This page follows one small designed protein, an 86-residue minibinder, through a series of edits against an excisionase family DNA-binding protein from an unclassified Demequina species; the sequence used may be only one domain of it. Every structure described here is a computed model, and every effect on binding is a computed interface score rather than a laboratory measurement. Whether any of these designs really binds is unknown.

The target sequence was: MTMTLRAADGRAEIAVTDDESKAAALALKNFPTEAAAEGLVEISVPRELVDLVHMVLHAASRGEQLTIGSMPDELSTSVAADQLGISRPTLMKLIENGELDAHKVGTHTRIKTEDVRVFRRARLERQRRAFDELRELEEGLGS

The site lay mostly along one face of a long target helix, from R123 to G140, with L141 just past its end and a short loop, G85 to S87, beside it. The face was mixed. A130, F131, L134 and L137 made a greasy stripe, while R123, R126, R128 and R135 brought positive charge and E133 and E138 negative charge.

The starting binder was: EEEEEEEEEEEMEEEEEDIADLSEEDRRQLRKLFKALRKLRRELKGQKHLPEEFARHFRERIRKAIGKAGKRYAKRIRKFMRRFER

Structure prediction before any mutation:
Amino acid sequence: MTMTLRAADGRAEIAVTDDESKAAALALKNFPTEAAAEGLVEISVPRELVDLVHMVLHAASRGEQLTIGSMPDELSTSVAADQLGISRPTLMKLIENGELDAHKVGTHTRIKTEDVRVFRRARLERQRRAFDELRELEEGLGS
Amino acid sequence: EEEEEEEEEEEMEEEEEDIADLSEEDRRQLRKLFKALRKLRRELKGQKHLPEEFARHFRERIRKAIGKAGKRYAKRIRKFMRRFER
């Protein structure tokens, strides 16, 4: 399932996993390479890419400007913190506590992009559940 | 980690004193509210800004909770909200 990473300025960014990259490469082998002169073109979309395709079509349908860029396999601590929406010191505490894996490349700390995505997803889900609990209690207070 | 648990225990003791003169039903409801607020505070610790799916409705739901809990407890709810506005 494609995951959305959110930048500090509120824009959504998409990270393509290794599995999604492999699925995309396979799908391109059968993708029409010549311009179809007419009508609609049917394409098969691997299940791994459905969310990605939907997000792109949704944004395009609204007339939004789209920028396509690649995300590296590993991130600096500054970029990882920005992707998680936390301060760099908070990120370093997570690494120190063993909650987020990291390794050194020379003197620099690096974090796998996939690990950032997984951590962000889990963190967001916990936040959503906590907020839903508060919402349910607010509704109950009305009785 | 140990400091956070101690601080939460102190908060819970203060909360029990703050609500001691309310009906049993009101006390039960407010205990649930404070527990949910503490859980949310823990999950948002260190967050630079509120996730988008929370933002549109968060203030409204907190405002409704403050109104139902009465002004006696608004101080603690406002303290929690202040953390999310930074």
């Amino acid at each position: 399932m494609t995951m959305t990473l959110r930048a500090a300025d509120g824009r959504a960014e998409i990270a393509v996993t290794d599995d999604e990259s492999k699925a995309a490469a396979l799908a391109l082998k059968n993708f029409p390479t010549e311009a179809a002169a007419e009508g609609l073109v049917e394409i098969s979309v691997p299940r791994e890419l459905v969310d990605l395709v939907h997000m792109v079509l949704h944004a395009a349908s609204r007339g939004e400007q789209l920028t396509i860029g690649s995300m590296p396999d590993e991130l600096s601590t500054s970029v990882a913190a920005d992707q998680l929406g936390i301060s760099r010191p908070t990120l370093m505490k997570l690494i120190e506590n063993g909650e987020l894996d990291a390794h050194k490349v020379g003197t620099h700390t690096r974090i796998k992009t996939e690990d950032v995505r997984v951590f962000r997803r889990a963190r967001l889900e916990r936040q959503r559940r906590a907020f839903d609990e508060l919402r349910e209690l607010e509704e109950g207070l009305g009785s | 980690e140990e400091e956070e648990e101690e601080e939460e225990e102190e908060e819970m003791e203060e909360e029990e004193e703050d609500i001691a003169d309310l009906s049993e039903e009101d006390r039960r409801q407010l205990r649930k509210l404070f527990k949910a607020l503490r859980k949310l505070r823990r999950e948002l610790k260190g967050q630079k800004h509120l996730p988008e799916e929370f933002a549109r409705h968060f203030r409204e739901r907190i405002r409704k909770a403050i109104g139902k809990a009465g002004k006696r407890y608004a101080k603690r709810i406002r303290k929690f909200m202040r953390r999310f506005e930074r």

Its helix 2 ran along the target helix. Q29, K32, A36, L37, L40 and L44 followed one another down the stripe, and K39 and E43 formed salt bridges with E133 and R126. The loop after helix 2 reached R123, Q127 and the G85 to S87 loop. Helix 3 added F54 and F58 against F131, I62 against L134, and two more salt bridges, E53 with R128 and R61 with E138. Each round below tried one or two replacements on the incumbent, the best design so far.

Round 1 combined E43→Y and K68→S. E43, near the end of binder helix 2, lay against R126 and Q127 of the target, paired its charge with R126, and hydrogen-bonded to Q127 through its backbone. K68, on helix 4, rested against G142. The double replacement ranked worse, and the incumbent stayed. Neither new side chain was placed with confidence. Tyrosine has no negative charge to offer R126, which may have mattered, but this round could not separate the two edits.

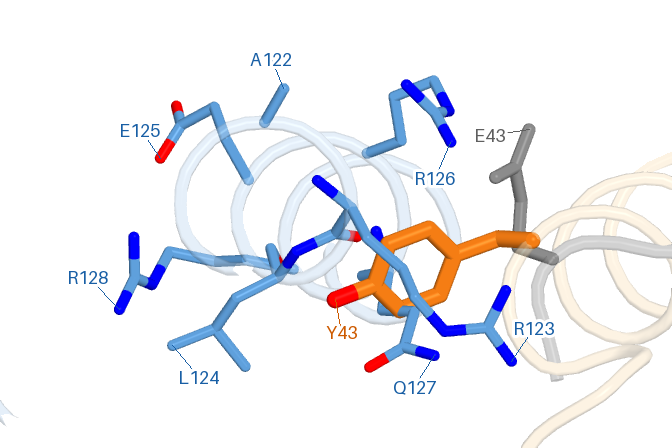
Close-up of E43→Y laid onto the earlier design's pose, near R126 and Q127 of the target, with the old side chain gray, the new one orange and the target's residues blue. Each close-up shows one of several predicted models, with close polar atoms joined by dashes; the description keeps to bonds found in a majority of the models.

Round 2 tried L40→K alone. L40 sat in the middle of binder helix 2, in contact with A130 and F131 of the target. The replacement was predicted to weaken binding, and the incumbent was kept. The model gave no reliable position for K40. A likely reason is that lysine put a charge where leucine had met two nonpolar residues.

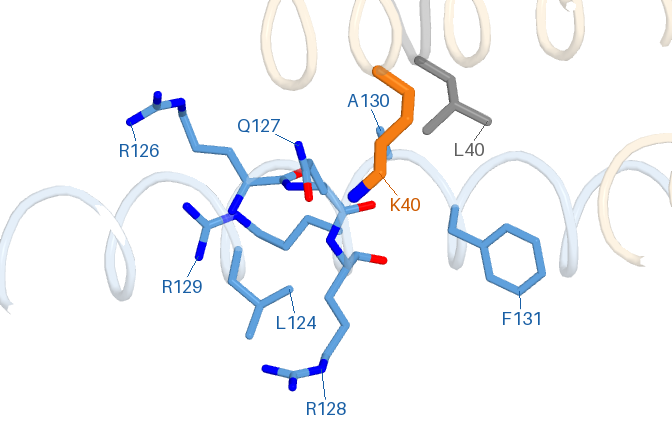
Close-up of L40→K laid onto the earlier design's pose, near A130 and F131 of the target.

Round 3 paired A36→Y with P51→R. A36, one turn before L40 on the binder, was a small residue set against L134 of the target. P51, in the loop ahead of helix 3, only grazed L124 and Q127. The pair was inferior by the score and was not carried forward. Neither new residue settled into a trustworthy pose. Tyrosine is far bulkier than alanine and may not have fitted beside L134, though the arginine could equally have contributed.

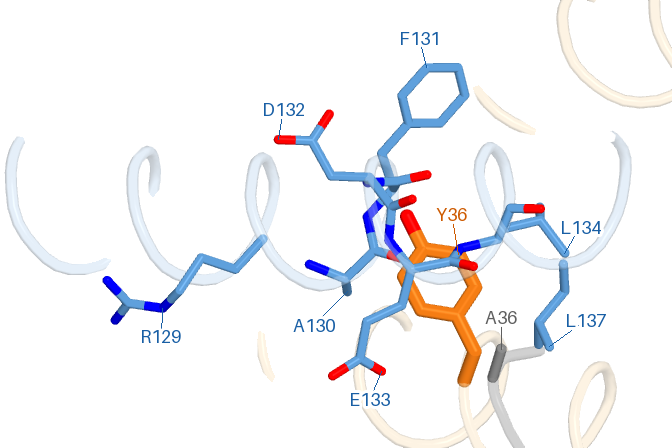
Close-up of A36→Y laid onto the earlier design's pose, near L134 and neighboring residues of the target.

Round 4 tried H49→R, in the binder loop between helices 2 and 3. H49 had made only slight contact with G85 of the target. The replacement ranked better, so the design carrying R49 became the incumbent. R49 still touched the target lightly, now at D82 as well as G85, and L33 on binder helix 2 gained a contact with L137. Arginine's positive charge near the acidic D82 may have helped, but contacts this light do not fully explain the gain.

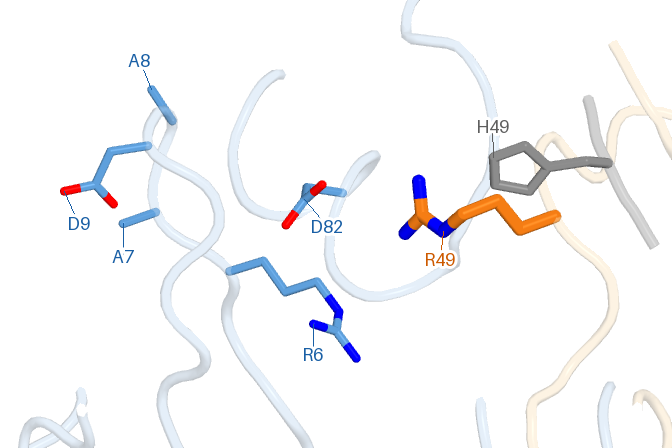
Close-up of H49→R, near D82 and D9 of the target.

Round 5 put E43→Y onto the new incumbent by itself. E43 still held its salt bridge with R126 and its backbone hydrogen bond to Q127. Binding was predicted to be far weaker, and the incumbent stood. Y43 had no dependable pose. With no second edit to share the blame, the tyrosine alone accounted for this drop, which is in keeping with the loss of the charge facing R126.

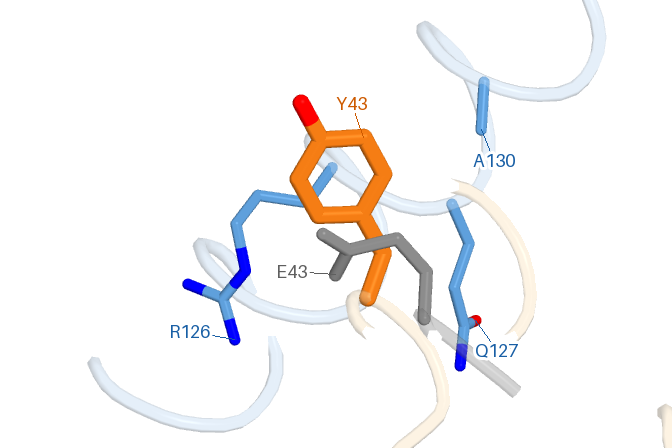
Close-up of E43→Y laid onto the earlier design's pose, near R126, Q127 and A130 of the target.

Round 6 tested E43→R at the same position, swapping the acid that paired with R126 for a base. The variant ranked far worse and was dropped. R43 could not be placed confidently. Two positive charges would be expected to repel each other here, so the likely cost was the salt bridge itself plus some repulsion from R126.

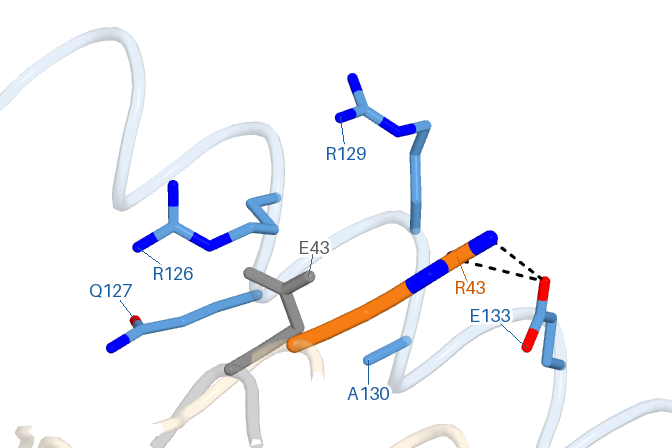
Close-up of E43→R, near R126, Q127 and E133 of the target.

Round 7 moved one residue along the binder, to L44→E. L44, close to the end of helix 2, packed against Q127 of the target. The replacement was expected to make a much weaker binder, so the incumbent was retained. E44 was left without a firm position. Glutamate is charged and far more polar than leucine, and it probably gave up the nonpolar contact made there.

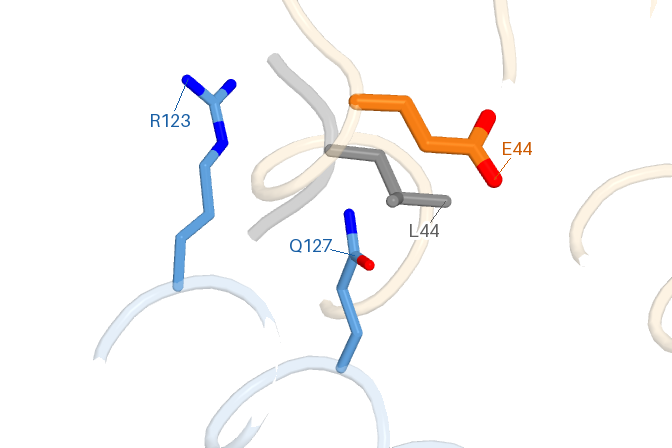
Close-up of L44→E, near R123 and Q127 of the target.

Round 8 joined K32→Y and F54→H. K32, on binder helix 2, lay along L137 of the target. F54, on helix 3, covered Q127, R128 and F131. Together the two replacements ranked worse, and neither was kept. The model was unsure of both new side chains. Histidine is smaller and more polar than phenylalanine, so a poorer contact with F131 is one possible cause, but the round did not show which edit did the harm.

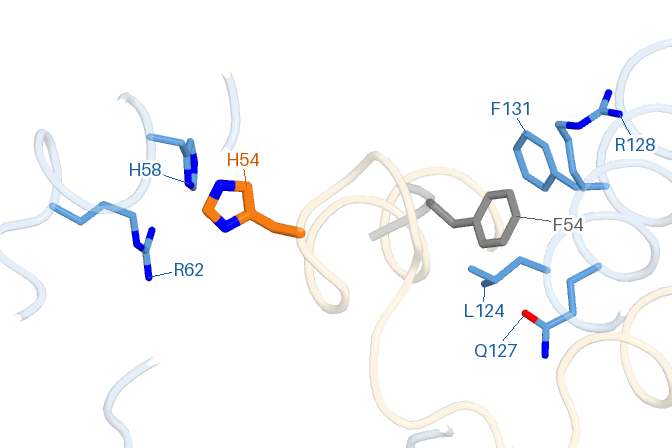
Close-up of F54→H laid onto the earlier design's pose, near Q127, R128 and F131 of the target.

Round 9 returned to the leucine beside Q127 with L44→Q, a polar replacement without a charge. It scored far below the incumbent, which remained in place. Q44 had no reliable pose. Since the neutral glutamine and the charged glutamate both fell heavily, charge alone was probably not the problem; the loss of a nonpolar side chain fits both.

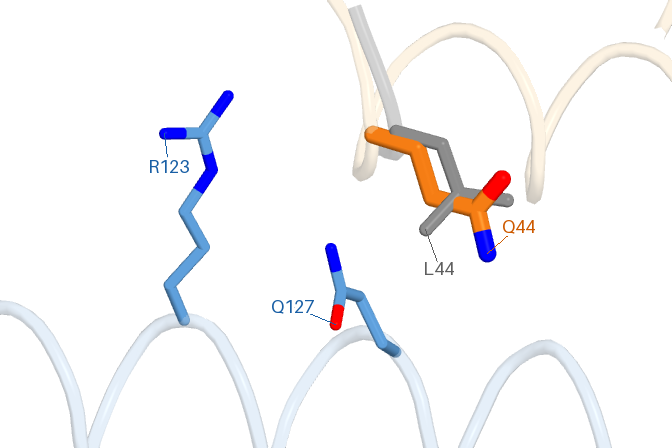
Close-up of L44→Q, near R123 and Q127 of the target.

Round 10 tried Q47→D in the binder loop after helix 2. The Q47 side chain hydrogen-bonded to the backbone of L84 and G85 in the target, and the residue also hydrogen-bonded to R123 and Q127. The replacement was predicted to weaken binding and was set aside. D47 was not confidently positioned. Aspartate has a shorter side chain than glutamine, and it may not have reached the same set of partners.

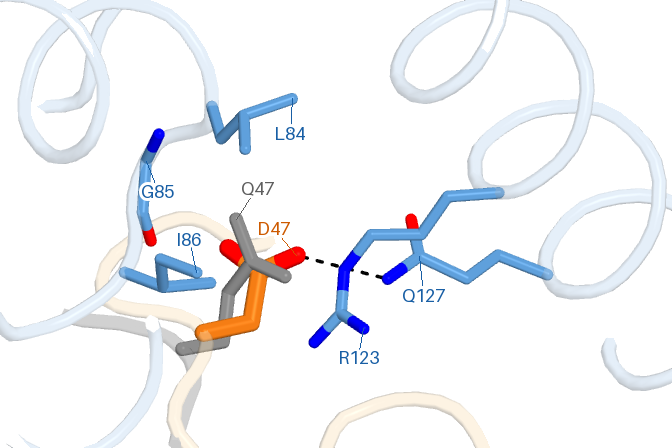
Close-up of Q47→D, near L84, G85, R123 and Q127 of the target.

Round 11 combined K39→L with E53→K. K39, on binder helix 2, lay against E133 and formed a salt bridge with it. E53, at the start of helix 3, had no steady contact in the incumbent, though in the starting design it had paired with R128. The double variant ranked far worse and went no further. Neither new side chain had a clear pose. Leucine cannot form the salt bridge with E133, and lysine would bring positive charge toward R128, so either edit could have been costly.

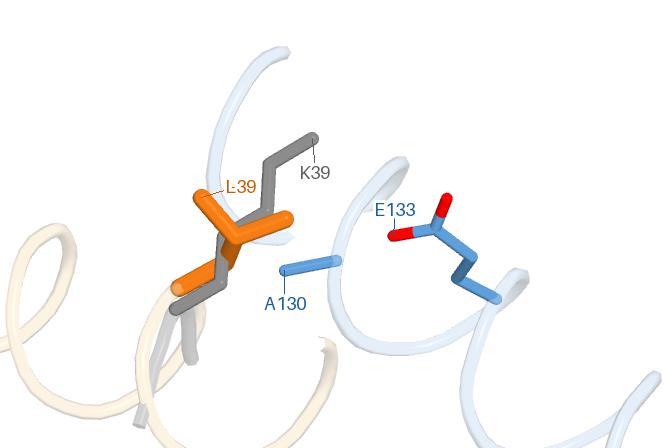
Close-up of K39→L, near A130 and E133 of the target.

Round 12 trimmed both helix 2 salt bridges at once, with K39→A and E43→A. K39 had paired with E133, and E43 with R126. The result was inferior by the score, and the incumbent held. A39 now only brushed A130. A43 kept its backbone hydrogen bond and its contact with Q127, but no longer touched R126. Losing both charge pairs is the simplest explanation, with no way to divide the cost between them.

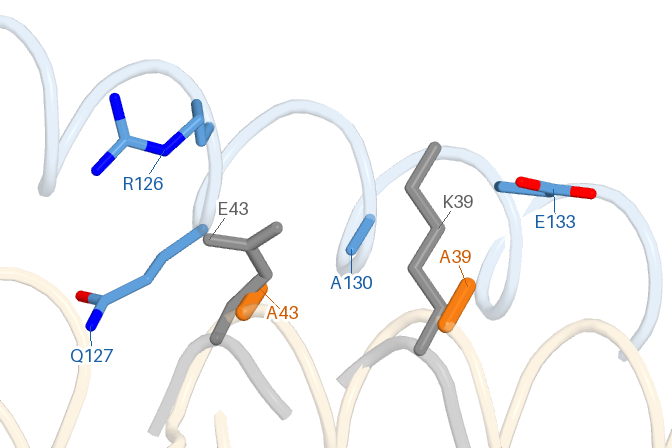
Close-up of E43→A and K39→A, near R126, Q127 and E133 of the target.

Round 13 took E43 down to glycine, E43→G, removing the side chain that had met R126 and Q127. It ranked far worse, so glutamate stayed. No confident position emerged for G43. Glycine leaves nothing to pair with R126, and it also tends to loosen a helix, so either effect may have contributed.

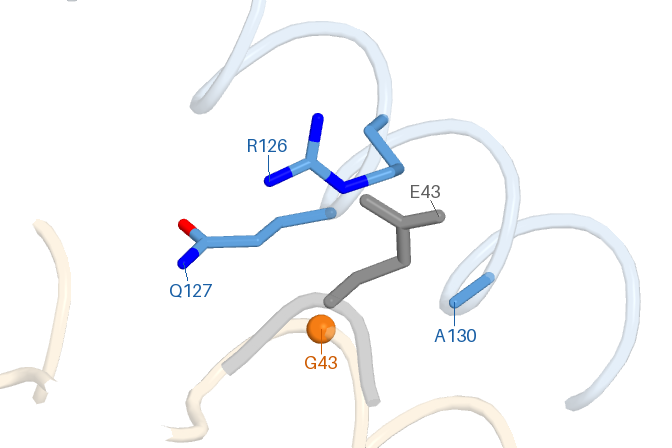
Close-up of E43→G, near R126, Q127 and A130 of the target.

Round 14 coupled E43→R with A65→E. E43 held the contacts already described, while A65, in the loop after binder helix 3, sat against E138 of the target. The pair was expected to be a far weaker binder and was rejected. Both new side chains lacked a dependable pose. R43 had already fallen just as heavily by itself, so it probably explains much of this result. Whether a second acid near E138 added to the harm remained open.

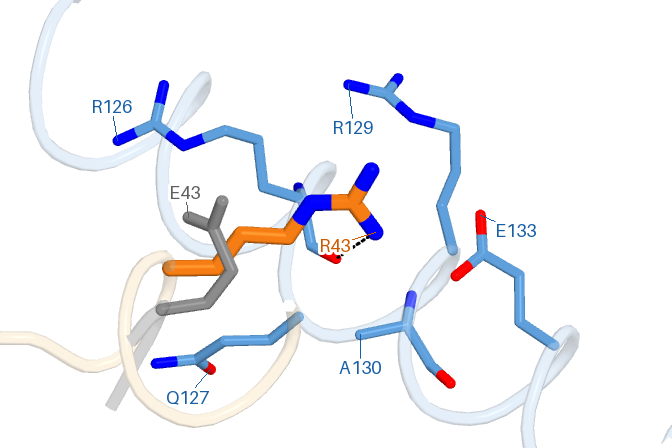
Close-up of E43→R, near R126, Q127 and E133 of the target.

Round 15 made two conservative replacements, E43→D and E52→D, each keeping the negative charge on a shorter side chain. E43 paired with R126; E52, on helix 3, made only slight contact with R6 of the target. Even so, the variant ranked far worse, and the incumbent was unchanged. Neither aspartate was modelled with confidence. The shorter reach at position 43 may have cost the pairing with R126, although the change at 52 cannot be excluded.

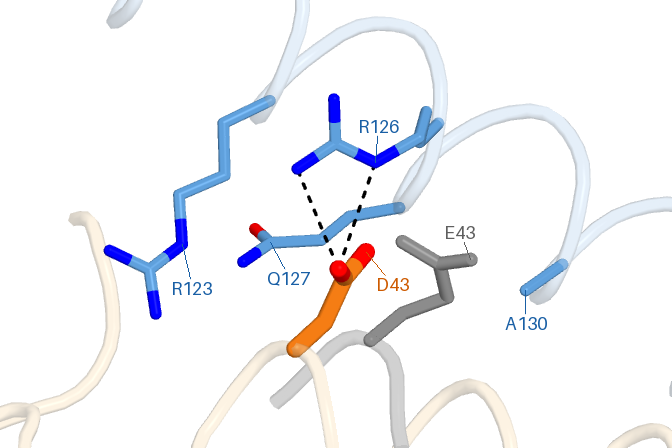
Close-up of E43→D, near R126 and Q127 of the target.

Round 16 paired Q47→D with R49→Q, both in the binder loop. Q47 hydrogen-bonded to R123, Q127 and the backbone of L84 and G85, and R49 lightly touched D82 and G85. The double replacement was predicted to weaken binding, so both original residues were kept. D47 and Q49 were both poorly defined. D47 had ranked worse alone, which makes it a probable contributor; giving up the positive charge near D82 may have added something.

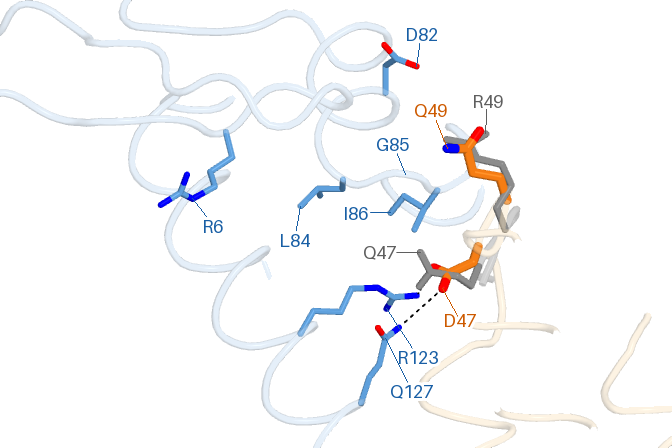
Close-up of Q47→D and R49→Q, near D82, G85, R123 and Q127 of the target.

Round 17 joined L44→E to F54→Y. L44 packed on Q127, and F54 covered Q127, R128 and F131. The variant ranked far worse and was discarded. Neither new residue took up a convincing pose. E44 had produced a drop of the same class alone, so it likely carried much of the loss, and the effect of tyrosine at 54 could not be judged.

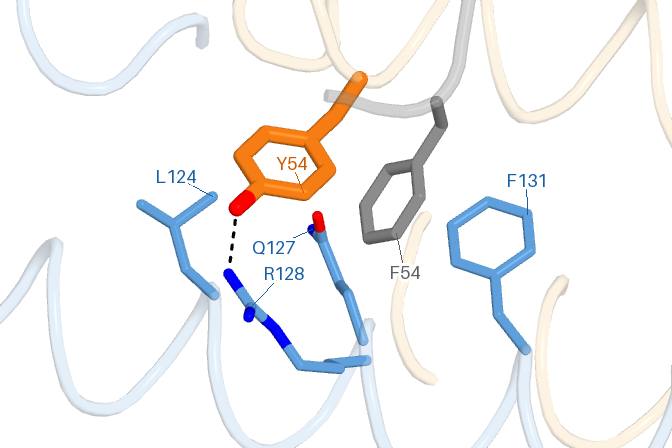
Close-up of F54→Y, near Q127, R128 and F131 of the target.

Round 18 combined Q29→H and K64→A. Q29, early in binder helix 2, rested on L141 near the end of the target helix. K64, toward the end of helix 3, lay against E138. The pair was predicted to strengthen binding by a large margin and became the incumbent. The H29 side chain hydrogen-bonded to the backbone of L137 and G140 and packed on G140 and L141. A64 made no steady contact, but the unedited H57 now packed on R135 and E138 and hydrogen-bonded to E138. These added contacts probably account for part of the gain, but the edits were never tested apart.

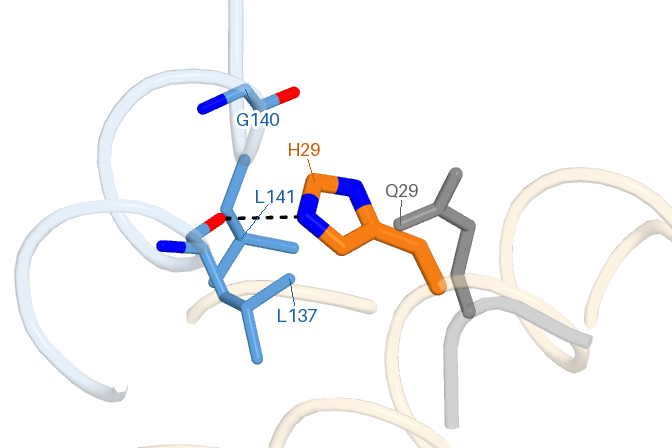
Close-up of Q29→H, near L137, G140 and L141 of the target.

The best design overall was therefore the one from round 18, which carried H29, R49 and A64 and ranked far better than the starting binder. Its sequence was: EEEEEEEEEEEMEEEEEDIADLSEEDRRHLRKLFKALRKLRRELKGQKRLPEEFARHFRERIRAAIGKAGKRYAKRIRKFMRRFER

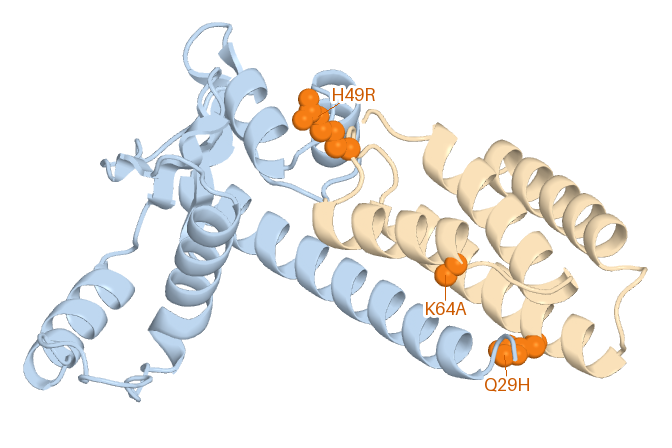
The whole final complex, with the target pale blue, the binder pale orange, and the side chains that differ from the start shown as orange spheres.

Taken together, the predictions favor a binder helix that lays a nonpolar stripe along A130, F131, L134, L137 and L141, with charged residues at its edges. Position 40 favored leucine over lysine, and position 44 favored leucine over either glutamate or glutamine. Position 36 faces L134 and seems to want a small residue, though its one large replacement came with a second edit. F54 and F58 cover F131 from the next helix. Keeping phenylalanine at 54 is the cautious choice, since histidine and tyrosine were tried there only in losing pairs.

Charge has to match the target residue it meets. Glutamate at 43, facing R126, was the most thoroughly tested feature: tyrosine, arginine and glycine each ranked far worse alone, and alanine and aspartate lost ground in pairs. K39 opposite E133 and R61 opposite E138 follow the same logic, with less direct evidence. In the loop, glutamine at 47 was favored over aspartate for reaching R123, Q127 and the nearby backbone, and arginine at 49 was favored over histidine near D82.

At the far end of the target helix, the predictions favor a side chain at 29 that can hydrogen-bond to the exposed backbone around L137 and G140, as histidine did, together with a small residue at 64; which of the two matters more is unresolved. What to avoid is polar or charged side chains on the nonpolar stripe, positive charge facing R126, and the loss of the acid at 43.